# Antibody mutations against Leishmania infantum kinetoplastid membrane protein 11C

Target, kinetoplastid membrane protein 11C: MATTYEEFSAKLDRLDEEFNRKMQEQNAKFFADKPDESTLSPEMKEHYEKFERMIREHTEKFNKKMHEHSEHFKQKFAELLEQQKAAQYPSK

Starting Fv, with its heavy (HC) and light (LC) chains each numbered sequentially: VH: QITLKESGPTLVKPTQTLTLTCTVSGFDLDDYFMNWIRQPPGKALEWLGVIAGILYKLYNAAFMSRLTITKDNSKNQVVLTMNNMDPVDTATYYCARIDPGEHVNDLDYWGQGTLVTVSS VL: DIQMTQSPSSLSASVGDRVTITCKASQDIYIFLAWYQQKPGKAPKLLIYDASTLETGVPDRFSGSGYGTDFTFTISSLQPEDIATYFCQQALLFPFTFGQGTKLEIK

Backbone model:
């Protein structure tokens, strides 16, 4: 069954969304024992914020790598479709 | 210049508590995720857990009931404590780091490991 | 947990040979696979991450490929200093899991 670019692209977009949810769920485990912020010294609050930022940036890097790979697949699929079209209707 | 070195006892009796120390140099522990991994003889490596900050740690569910990972930045140390040791816990224990700014979950530097034997 | 199956468990080859090692994941890990080299009594060394990206300072005779569940590690022309155990790691989900290793020897 022939797949259109739009069908292929929509499939990869759904995979990206599923991946993002999976990574969010996994990294939420780091925050399961979140402390009461009112019990922390100013120095500990700064450390807390630093580690939250590190974990968020780490998750964003996963999502960025996945998205870039999915966009690469879309581009390669578009190139394949153009090659097939060119092979059927070669320029004279 | 980046080094990690595991230290602690090489022989532990069953039921005793194991404490291993990973001493690091060449980087700030607060910028990295620090991991403990072990390898039983003839078996695959097993990930034990990770610590990113004092409050930010995860343990492998298979070990979490008897496992604690802590760190002390002033001493450049990450400490593994494992209660109720059994002969099946005989393994080479490694510490390793993740640079969350460059890698996602790849372990870019490891210690050379320390063999812990659990025997009567 | 994601199981990693690595093959072969040992391999013997001559200097100059092409060497191939495979890892298979029990579920989709996309590109998030790393390869390590470990010599006896030494720390493991990261060679390849994201399935195919060489770590800085790693010779280009080492390469990796794959996506999803099937991954391949290749040494294009084996050198004497490449004698080591090689293992893969899925770097996607906790707990991180590893292949059992491939011991590489020179004939």
């Amino acid at each position: 069954m022939a797949t259109t670019y739009e069908e292929f692209s929509a499939k990869l977009d759904r995979l990206d969304e599923e991946f993002n949810r999976k990574m969010q769920e996994q990294n939420a485990k780091f925050f399961a024992d979140k402390p009461d912020e009112s019990t922390l010294s100013p120095e500990m609050k700064e450390h807390y914020e630093k580690f939250e930022r590190m974990i968020r940036e780490h998750t964003e890097k996963f999502n960025k790598k996945m998205h870039e790979h999915s966009e690469h697949f879309k581009q390669k699929f578009a190139e394949l479709l153009e090659q097939q079209k060119a092979a059927q209707y070669p320029s004279k | 210049q980046i080094t990690l070195k595991e230290s602690g006892p090489t022989l532990v009796k069953p039921t005793q508590t194991l404490t291993l120390t990973c001493t690091v140099s060449g980087f700030d522990l607060d910028d990295y995720f620090m991991n403990w991994i072990r390898q039983p003889p003839g078996k695959a490596l097993e990930w034990l857990g990770v610590i990113a900050g004092i409050l930010y740690k995860l343990y492998n569910a298979a070990f979490m009931s008897r496992l604690t990972i802590t760190k002390d930045n002033s001493k450049n140390q990450v400490v593994l404590t494992m209660n109720n040791m059994d002969p099946v816990d005989t393994a080479t224990y490694y510490c390793a780091r993740i640079d969350p700014g460059e890698h996602v979950n790849d372990l870019d530097y490891w210690g050379q490991g320390t063999l812990v034997t659990v025997s009567s | 947990d994601i199981q990693m199956t690595q093959s072969p468990s040992s391999l013997s080859a001559s200097v100059g040979d092409r060497v191939t090692i495979t890892c298979k994941a029990s579920q989709d890990i996309y590109i998030f696979l790393a390869w390590y080299q470990q010599k006896p009594g030494k720390a493991p060394k990261l060679l390849i991450y994201d399935a195919s990206t060489l770590e800085t300072g790693v010779p280009d005779r080492f390469s990796g490929s794959g996506y999803g569940t099937d991954f391949t590690f290749t040494i294009s022309s084996l050198q004497p200093e490449d004698i080591a155990t090689y293992f893969c790691q899925q770097a996607l989900l906790f707990p991180f899991t590893f292949g059992q290793g491939t011991k590489l020897e020179i004939k």

Every structure and binding effect described here is a computational prediction, not a measurement.

## CDR-H3 and the target's lysines

The first candidate is HC D31V + HC V104M. In the starting design, HC D31 forms a salt bridge with target K50, while HC V104 makes a backbone hydrogen bond to target H58 and rests against K61, F62 and K65.

The candidate is a poorer predicted binder, so the starting sequence remains the working design. It cannot be placed reliably on the target. Losing the salt bridge and crowding CDR-H3 with a longer side chain are both possible causes.

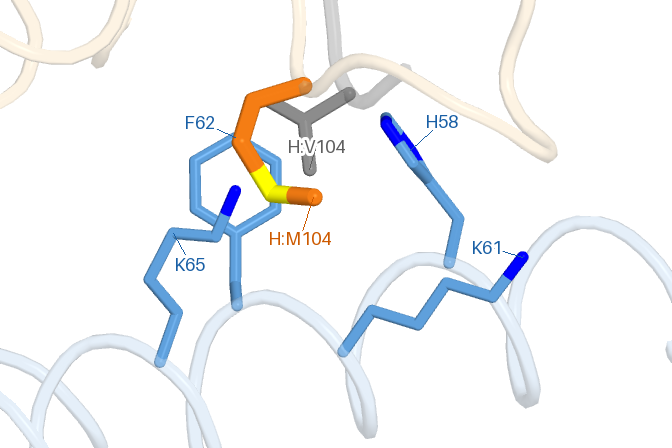
HC V104M, with the old side chain in gray, the new one in orange, and target H58, K61, F62 and K65 in blue. Each close-up shows one of several predicted models, with close polar atoms joined by dashes; the text follows the consensus of the predictions, so the two can differ.

HC P100S + LC D50E changes a proline lying against target M54 and H58 and an aspartate paired with target K65. The prediction is about level, and neither mutation is kept. HC S100 trades the proline's contacts for a backbone hydrogen bond to target K61. LC E50 preserves the salt bridge, which suggests that either acid can serve there.

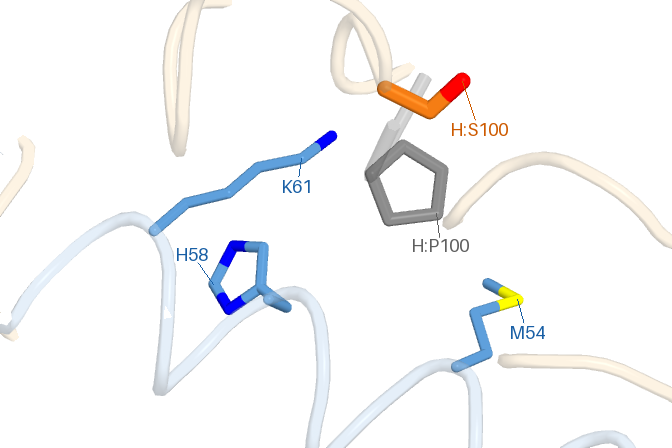
HC P100S beside target M54, H58 and K61.

## CDR-H2, CDR-L3 and neighboring loops

Next is HC Y56L + HC L58N + HC H103E. HC Y56 sits among target F30, F31, Y48, F51 and I55, HC L58 touches target K29 and F30, and HC H103 only grazes target H58 and K61. This candidate comes out ahead in the prediction and becomes the working design.

HC L56 stays in the hydrophobic cluster, leaving target F30 and adding E52, while HC F33 and HC A52 pick up target F30. HC N58 hydrogen-bonds to the backbone of target K29. HC E103 lies along target K61 and K65, with a backbone hydrogen bond to the latter. The smaller leucine may let its neighbors settle closer, and an acid should suit the lysines, but the mutations share the credit.

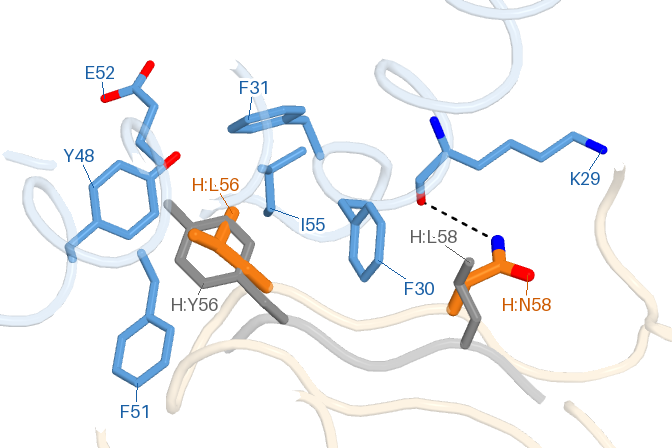
HC Y56L + HC L58N among target K29, F30, F31, Y48, F51, E52 and I55.

In HC L55F + HC N58L, the outgoing leucine touches target P35 and Y48, and the asparagine holds the backbone of target K29. Predicted binding hardly moves, and the working design stands. HC F55 extends to target L40 and M44, while HC L58 gives up the hydrogen bond and touches target F30. A gain at one position may offset a loss at the other.

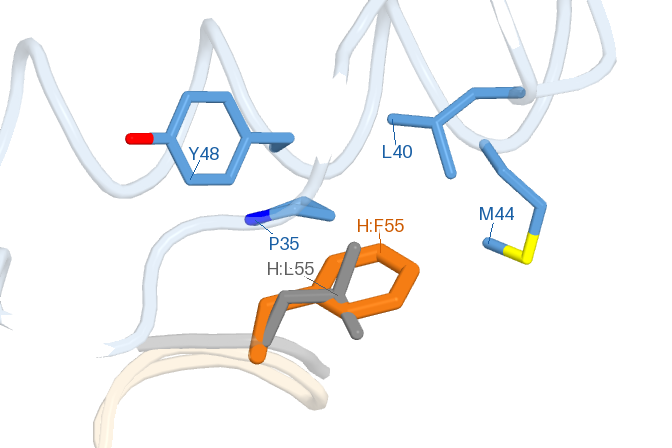
HC L55F with target P35, L40, M44 and Y48.

HC G101E + LC L93H replaces a glycine that makes a backbone hydrogen bond to target K61 and a leucine that touches target Q26. The pair comes out behind in the prediction and is dropped. HC E101 forms a salt bridge with target K61 but also lies close to target E57, so repulsion may outweigh the attraction. LC H93 shifts to target K22 and could also contribute.

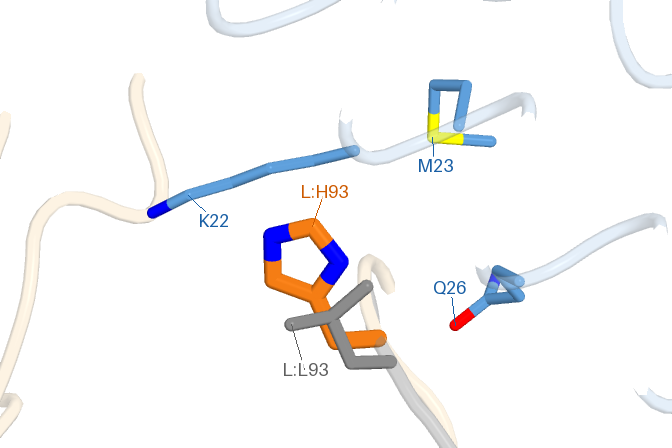
LC L93H near target K22, M23 and Q26.

HC D30Y + LC F94E alters an aspartate with a backbone hydrogen bond to target K50 and a phenylalanine that covers target Q26, K29 and F30. The result is a poorer predicted binder, and it is set aside. HC Y30 hydrogen-bonds to target H47 and touches K50 and F51, but LC E94 retains only target Q26. The tyrosine's added contacts may not repay what the light chain loses.

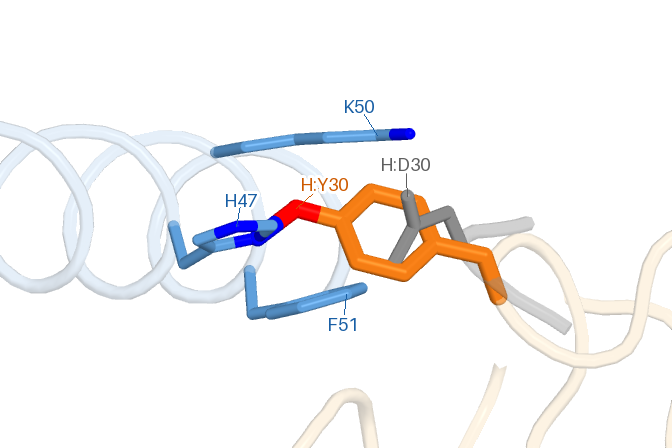
HC D30Y with target H47, K50 and F51.

HC G101Y + LC F94W puts large rings in place of the glycine at target K61 and the phenylalanine at target Q26, K29 and F30. It draws roughly even in the prediction and is not adopted. HC Y101 keeps the backbone bond and reaches target M54, while LC W94 hydrogen-bonds to target Q26 and N27 and still touches F30. Both positions appear to have room for bulk.

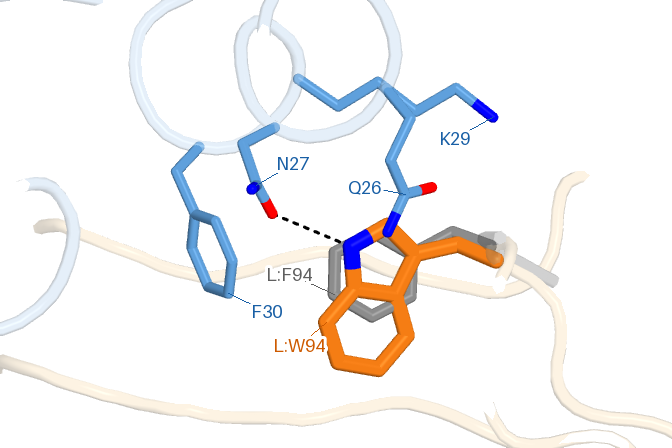
LC F94W against target Q26, N27, K29 and F30.

In HC Y32M + HC L55M + LC F94K, the tyrosine only brushes target F51 and M54, the leucine meets target P35 and Y48, and the phenylalanine spans target Q26, K29 and F30. Predicted binding is much the same, so nothing carries forward. HC M32 stays peripheral, HC M55 adds target L40 and M44, and LC K94 keeps target F30 and the backbone bond to Q26. An aromatic ring seems dispensable at LC 94.

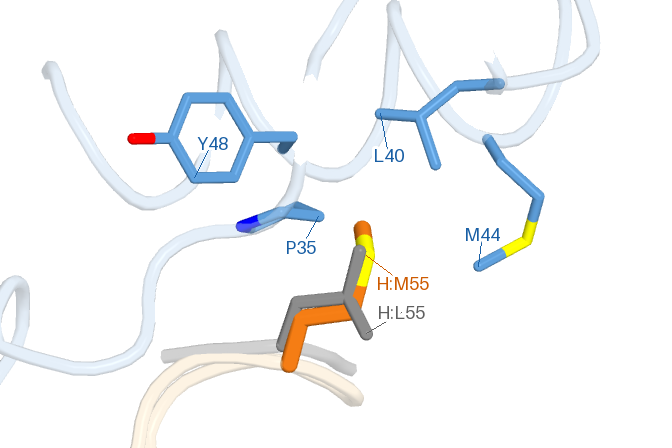
HC L55M beside target P35, L40, M44 and Y48.

## The target's hydrophobic cluster and the helix around K65

HC F33S + LC L93T exchanges a ring set against target F30, M54 and I55, and a leucine at target Q26, for small polar residues. This is a far poorer predicted binder and is discarded. No dependable bound arrangement emerges. Removing a ring from the target's hydrophobic surface is the likelier cause, although neither mutation is tested alone.

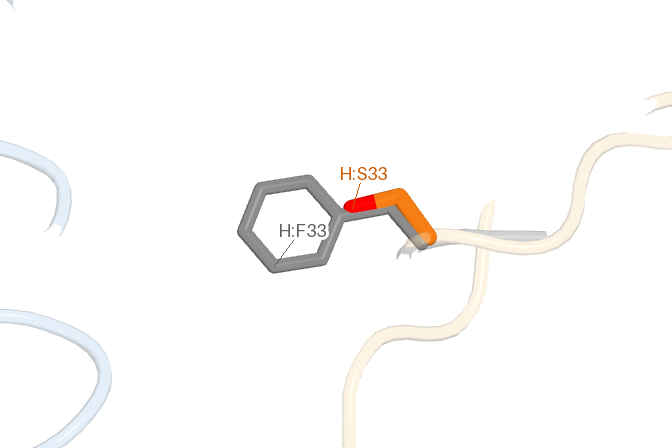
HC F33S, with the previous binder laid onto the new pose.

HC L56Y + HC E103F changes the leucine nestled among target F31, Y48, F51, E52 and I55 and the glutamate along target K61 and K65. The prediction puts it behind the working design, which stays. HC Y56 now touches only target K29 and F30, and HC F103 merely skims target H58 and K61. Both loops appear to lose some of their hold.

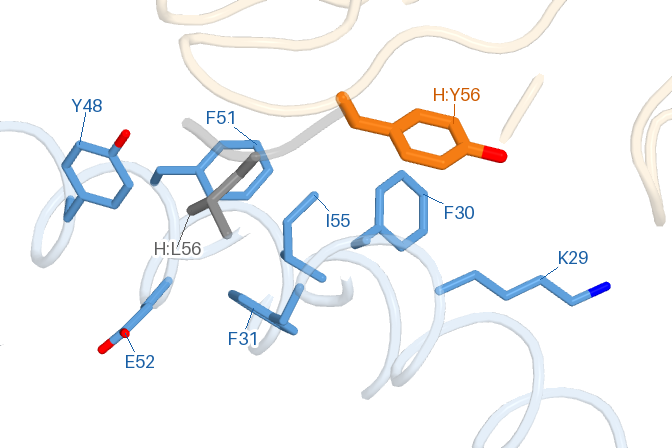
HC L56Y with target K29, F30, F31, Y48, F51, E52 and I55.

HC L56Y + HC N58L restores the starting residues in place of that same leucine and the asparagine bonded to target K29. It is a poorer predicted binder and is not kept.

HC Y56 contacts the cluster broadly and even hydrogen-bonds to target E52, and HC L58 touches target K29 and F30. However, HC F33 and HC A52 both lose target F30. Since HC N58L is tolerated alongside HC L55F, suspicion falls on the tyrosine, though the contacts alone do not explain the difference.

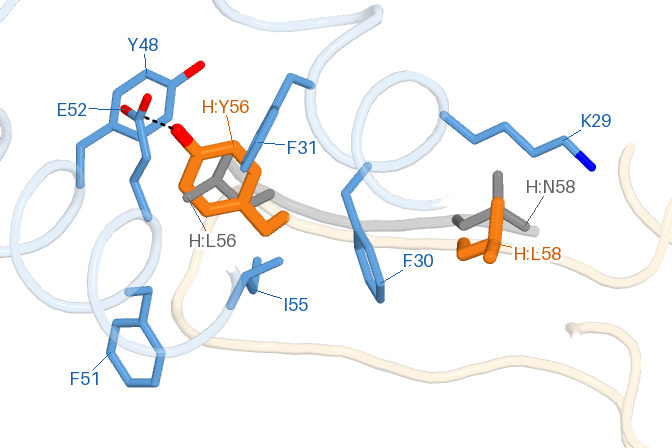
HC L56Y + HC N58L near target K29, F30, F31, Y48, F51, E52 and I55.

HC L55E + HC L56Y mutates adjacent leucines, the first touching target P35 and Y48 and the second seated in the cluster around target F51. The candidate comes out far behind in the prediction and is dropped. Its position on the target is too uncertain to read contacts from. A charge facing a hydrophobic patch probably adds to any cost of the tyrosine.

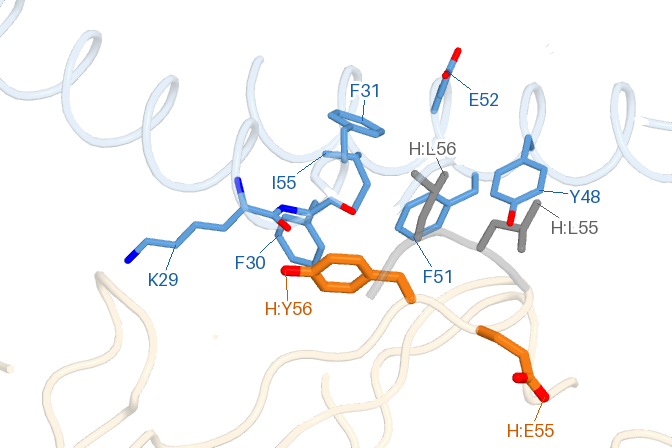
HC L55E + HC L56Y with target K29, F30, F31, Y48, F51, E52 and I55.

In LC F32L + LC D50W, the phenylalanine lies against target F19, F62 and K65, and the aspartate forms a salt bridge with that lysine. Predicted binding is poorer, leaving the working design unchanged. LC L32 no longer reaches target K65. LC W50 touches target F62 and K65 but cannot pair with the charge. These losses plausibly explain the result, even though HC E103 takes up a salt bridge to the lysine.

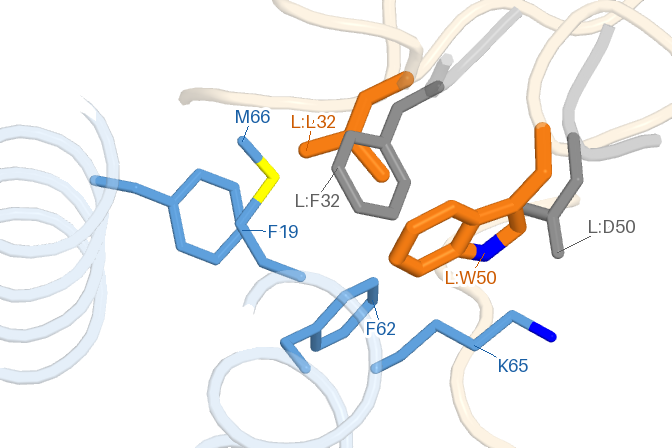
LC F32L + LC D50W beside target F19, F62, K65 and M66.

HC L56Y + HC E103F + LC F32W replaces the leucine in the hydrophobic cluster, the glutamate at target K61 and K65, and the ring at target F19, F62 and K65. The combination is a far poorer predicted binder and is set aside. HC Y56 lacks the leucine's contacts with target E52 and I55, HC F103 leaves the lysines, and LC W32 adds target M66. The drop is larger than with the heavy-chain pair alone, so tryptophan seems costly in this setting despite its extra contact.

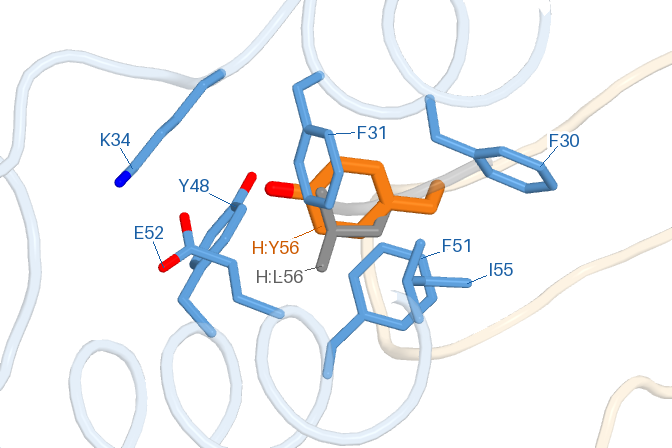
HC L56Y among target F30, F31, K34, Y48, F51, E52 and I55.

## The light-chain loops and the rim of the interface

HC N58Y + LC L92F changes the asparagine bonded to target K29 and a leucine that touches target F19 and M23, with a backbone hydrogen bond to Q26. The prediction shows little difference, and neither mutation is retained. HC Y58 stays against target K29 without the hydrogen bond, while LC F92 keeps the leucine's contacts and adds target K22. The rings seem to fit without a net benefit.

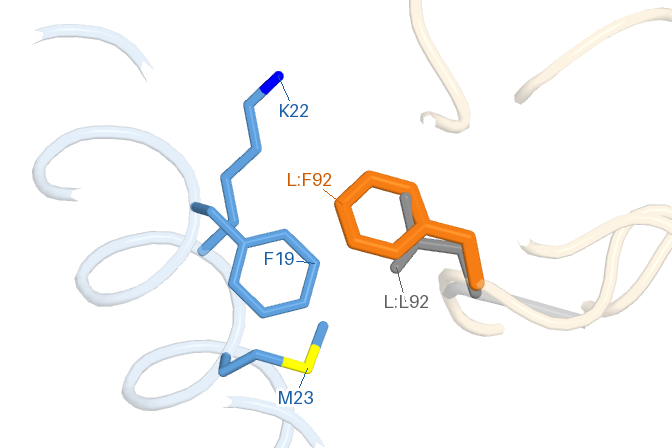
LC L92F with target F19, K22 and M23.

In LC I31F + LC F94Q, the isoleucine touches target K65 and H69, and the phenylalanine covers target Q26, K29 and F30. This candidate is a better predicted binder and becomes the working design.

LC F31 has the same partners as the isoleucine. LC Q94 leaves target F30, keeps the backbone hydrogen bonds to Q26 and K29, and adds a side-chain hydrogen bond to Q26. A broader surface against target H69 and a polar partner for target Q26 could each help, but their effects cannot be separated.

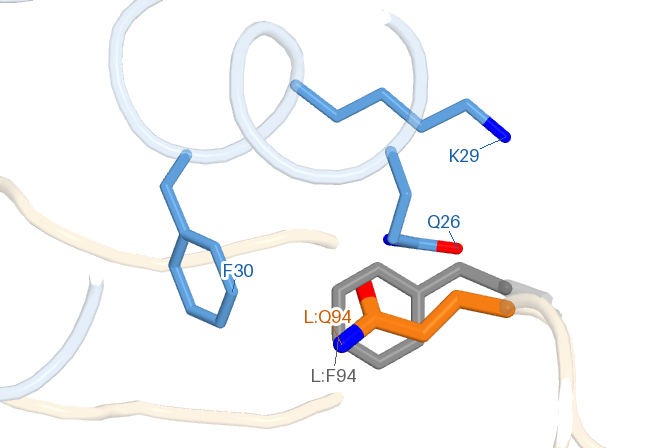
LC F94Q beside target Q26, K29 and F30.

HC L55F + HC E102S changes a leucine that now touches only target P35 and a glutamate with a backbone hydrogen bond to target H58. It comes out slightly ahead in the prediction, and both mutations join the working design. HC F55 spreads across target P35, L40, M44 and Y48, and HC S102 preserves the backbone bond. Fuller hydrophobic coverage may help, but so may removing the acid, since the earlier pairing of HC L55F with HC N58L brings no gain.

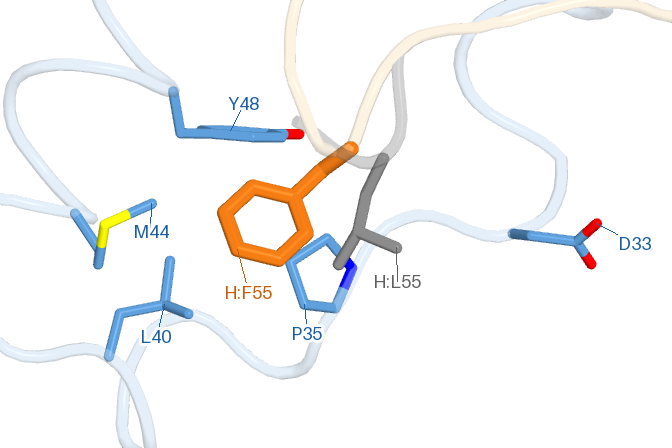
HC L55F near target D33, P35, L40, M44 and Y48.

LC Y30F + LC L93G trims a tyrosine at target F19 and M66 and a leucine at target Q26. Predicted binding stays about where it is, as does the working design. LC F30 keeps its partners and adds target L15, whereas LC G93 scarcely reaches target Q26. Neither the hydroxyl nor the leucine side chain appears essential.

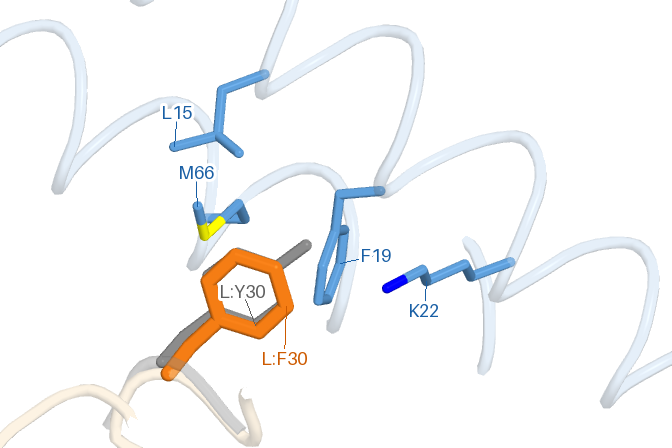
LC Y30F with target L15, F19, K22 and M66.

In HC N105D + LC Y30F + LC F31L, the asparagine hydrogen-bonds to target H58 and touches F62, the tyrosine meets target F19 and M66, and the phenylalanine meets target K65 and H69. The candidate is a comparable predicted binder and is not adopted. Each new residue keeps those partners, and HC D105 retains the hydrogen bond, which probably explains the small effect.

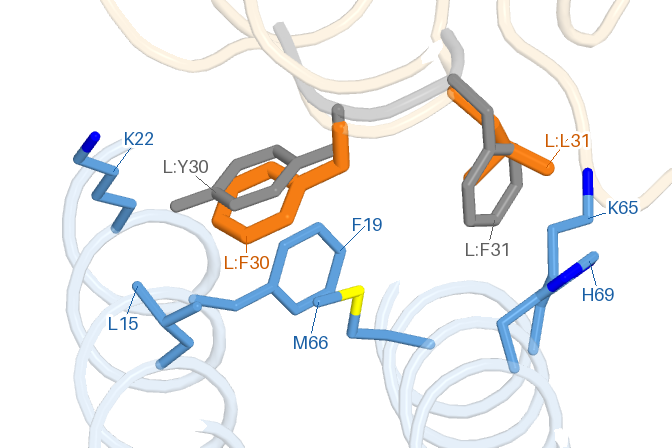
LC Y30F + LC F31L against target L15, F19, K22, K65, M66 and H69.

## The interface as a whole

The best design overall carries HC L55F + HC Y56L + HC L58N + HC E102S + HC H103E + LC I31F + LC F94Q. It is a far better predicted binder than the starting Fv, with moderate confidence in the modelled interface.

Final design: VH: QITLKESGPTLVKPTQTLTLTCTVSGFDLDDYFMNWIRQPPGKALEWLGVIAGIFLKNYNAAFMSRLTITKDNSKNQVVLTMNNMDPVDTATYYCARIDPGSEVNDLDYWGQGTLVTVSS VL: DIQMTQSPSSLSASVGDRVTITCKASQDIYFFLAWYQQKPGKAPKLLIYDASTLETGVPDRFSGSGYGTDFTFTISSLQPEDIATYFCQQALLQPFTFGQGTKLEIK

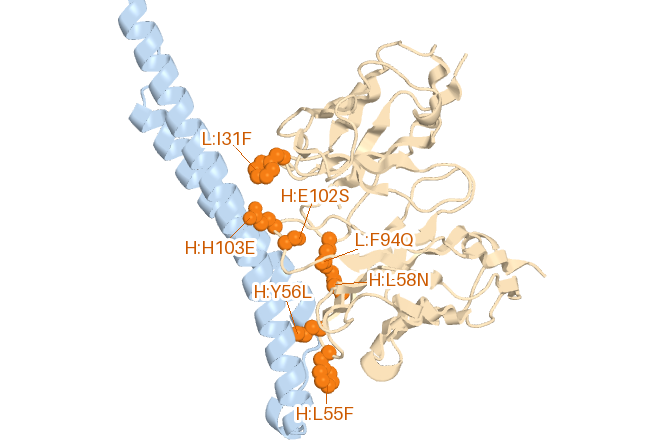
The final complex, with the target in pale blue, the binder in pale orange, and side chains that differ from the start as orange spheres.

Because every candidate combines mutations, preferences at single positions are inferences. The predictions favor hydrophobic heavy-chain residues sized to their sites: leucine at HC 56 among target F31, Y48, F51 and I55, phenylalanine at HC 33 against target M54 and I55, and a nonpolar side chain such as phenylalanine at HC 55, facing target P35, L40 and M44.

Along target K61 and K65, they favor acids at HC 103 and LC 50, with CDR-H3 hydrogen-bonding to target H58 through backbone contacts and an asparagine or aspartate at HC 105. Aromatic residues at LC 30 and LC 32 cover target F19, with phenylalanine preferred at LC 32. Glutamine at LC 94 beside target Q26 does well together with phenylalanine or leucine at LC 31. HC 58 and LC 92 accept some variety.

The predictions disfavor candidates with tyrosine at HC 56, serine at HC 33, or an aromatic residue in place of either lysine-facing acid. The same holds for glutamate at HC 55 on the hydrophobic patch, at HC 101 near target E57, or at LC 94. Extra contacts from a bigger side chain do not reliably improve predicted binding, and a match to the local shape and charge appears to matter more.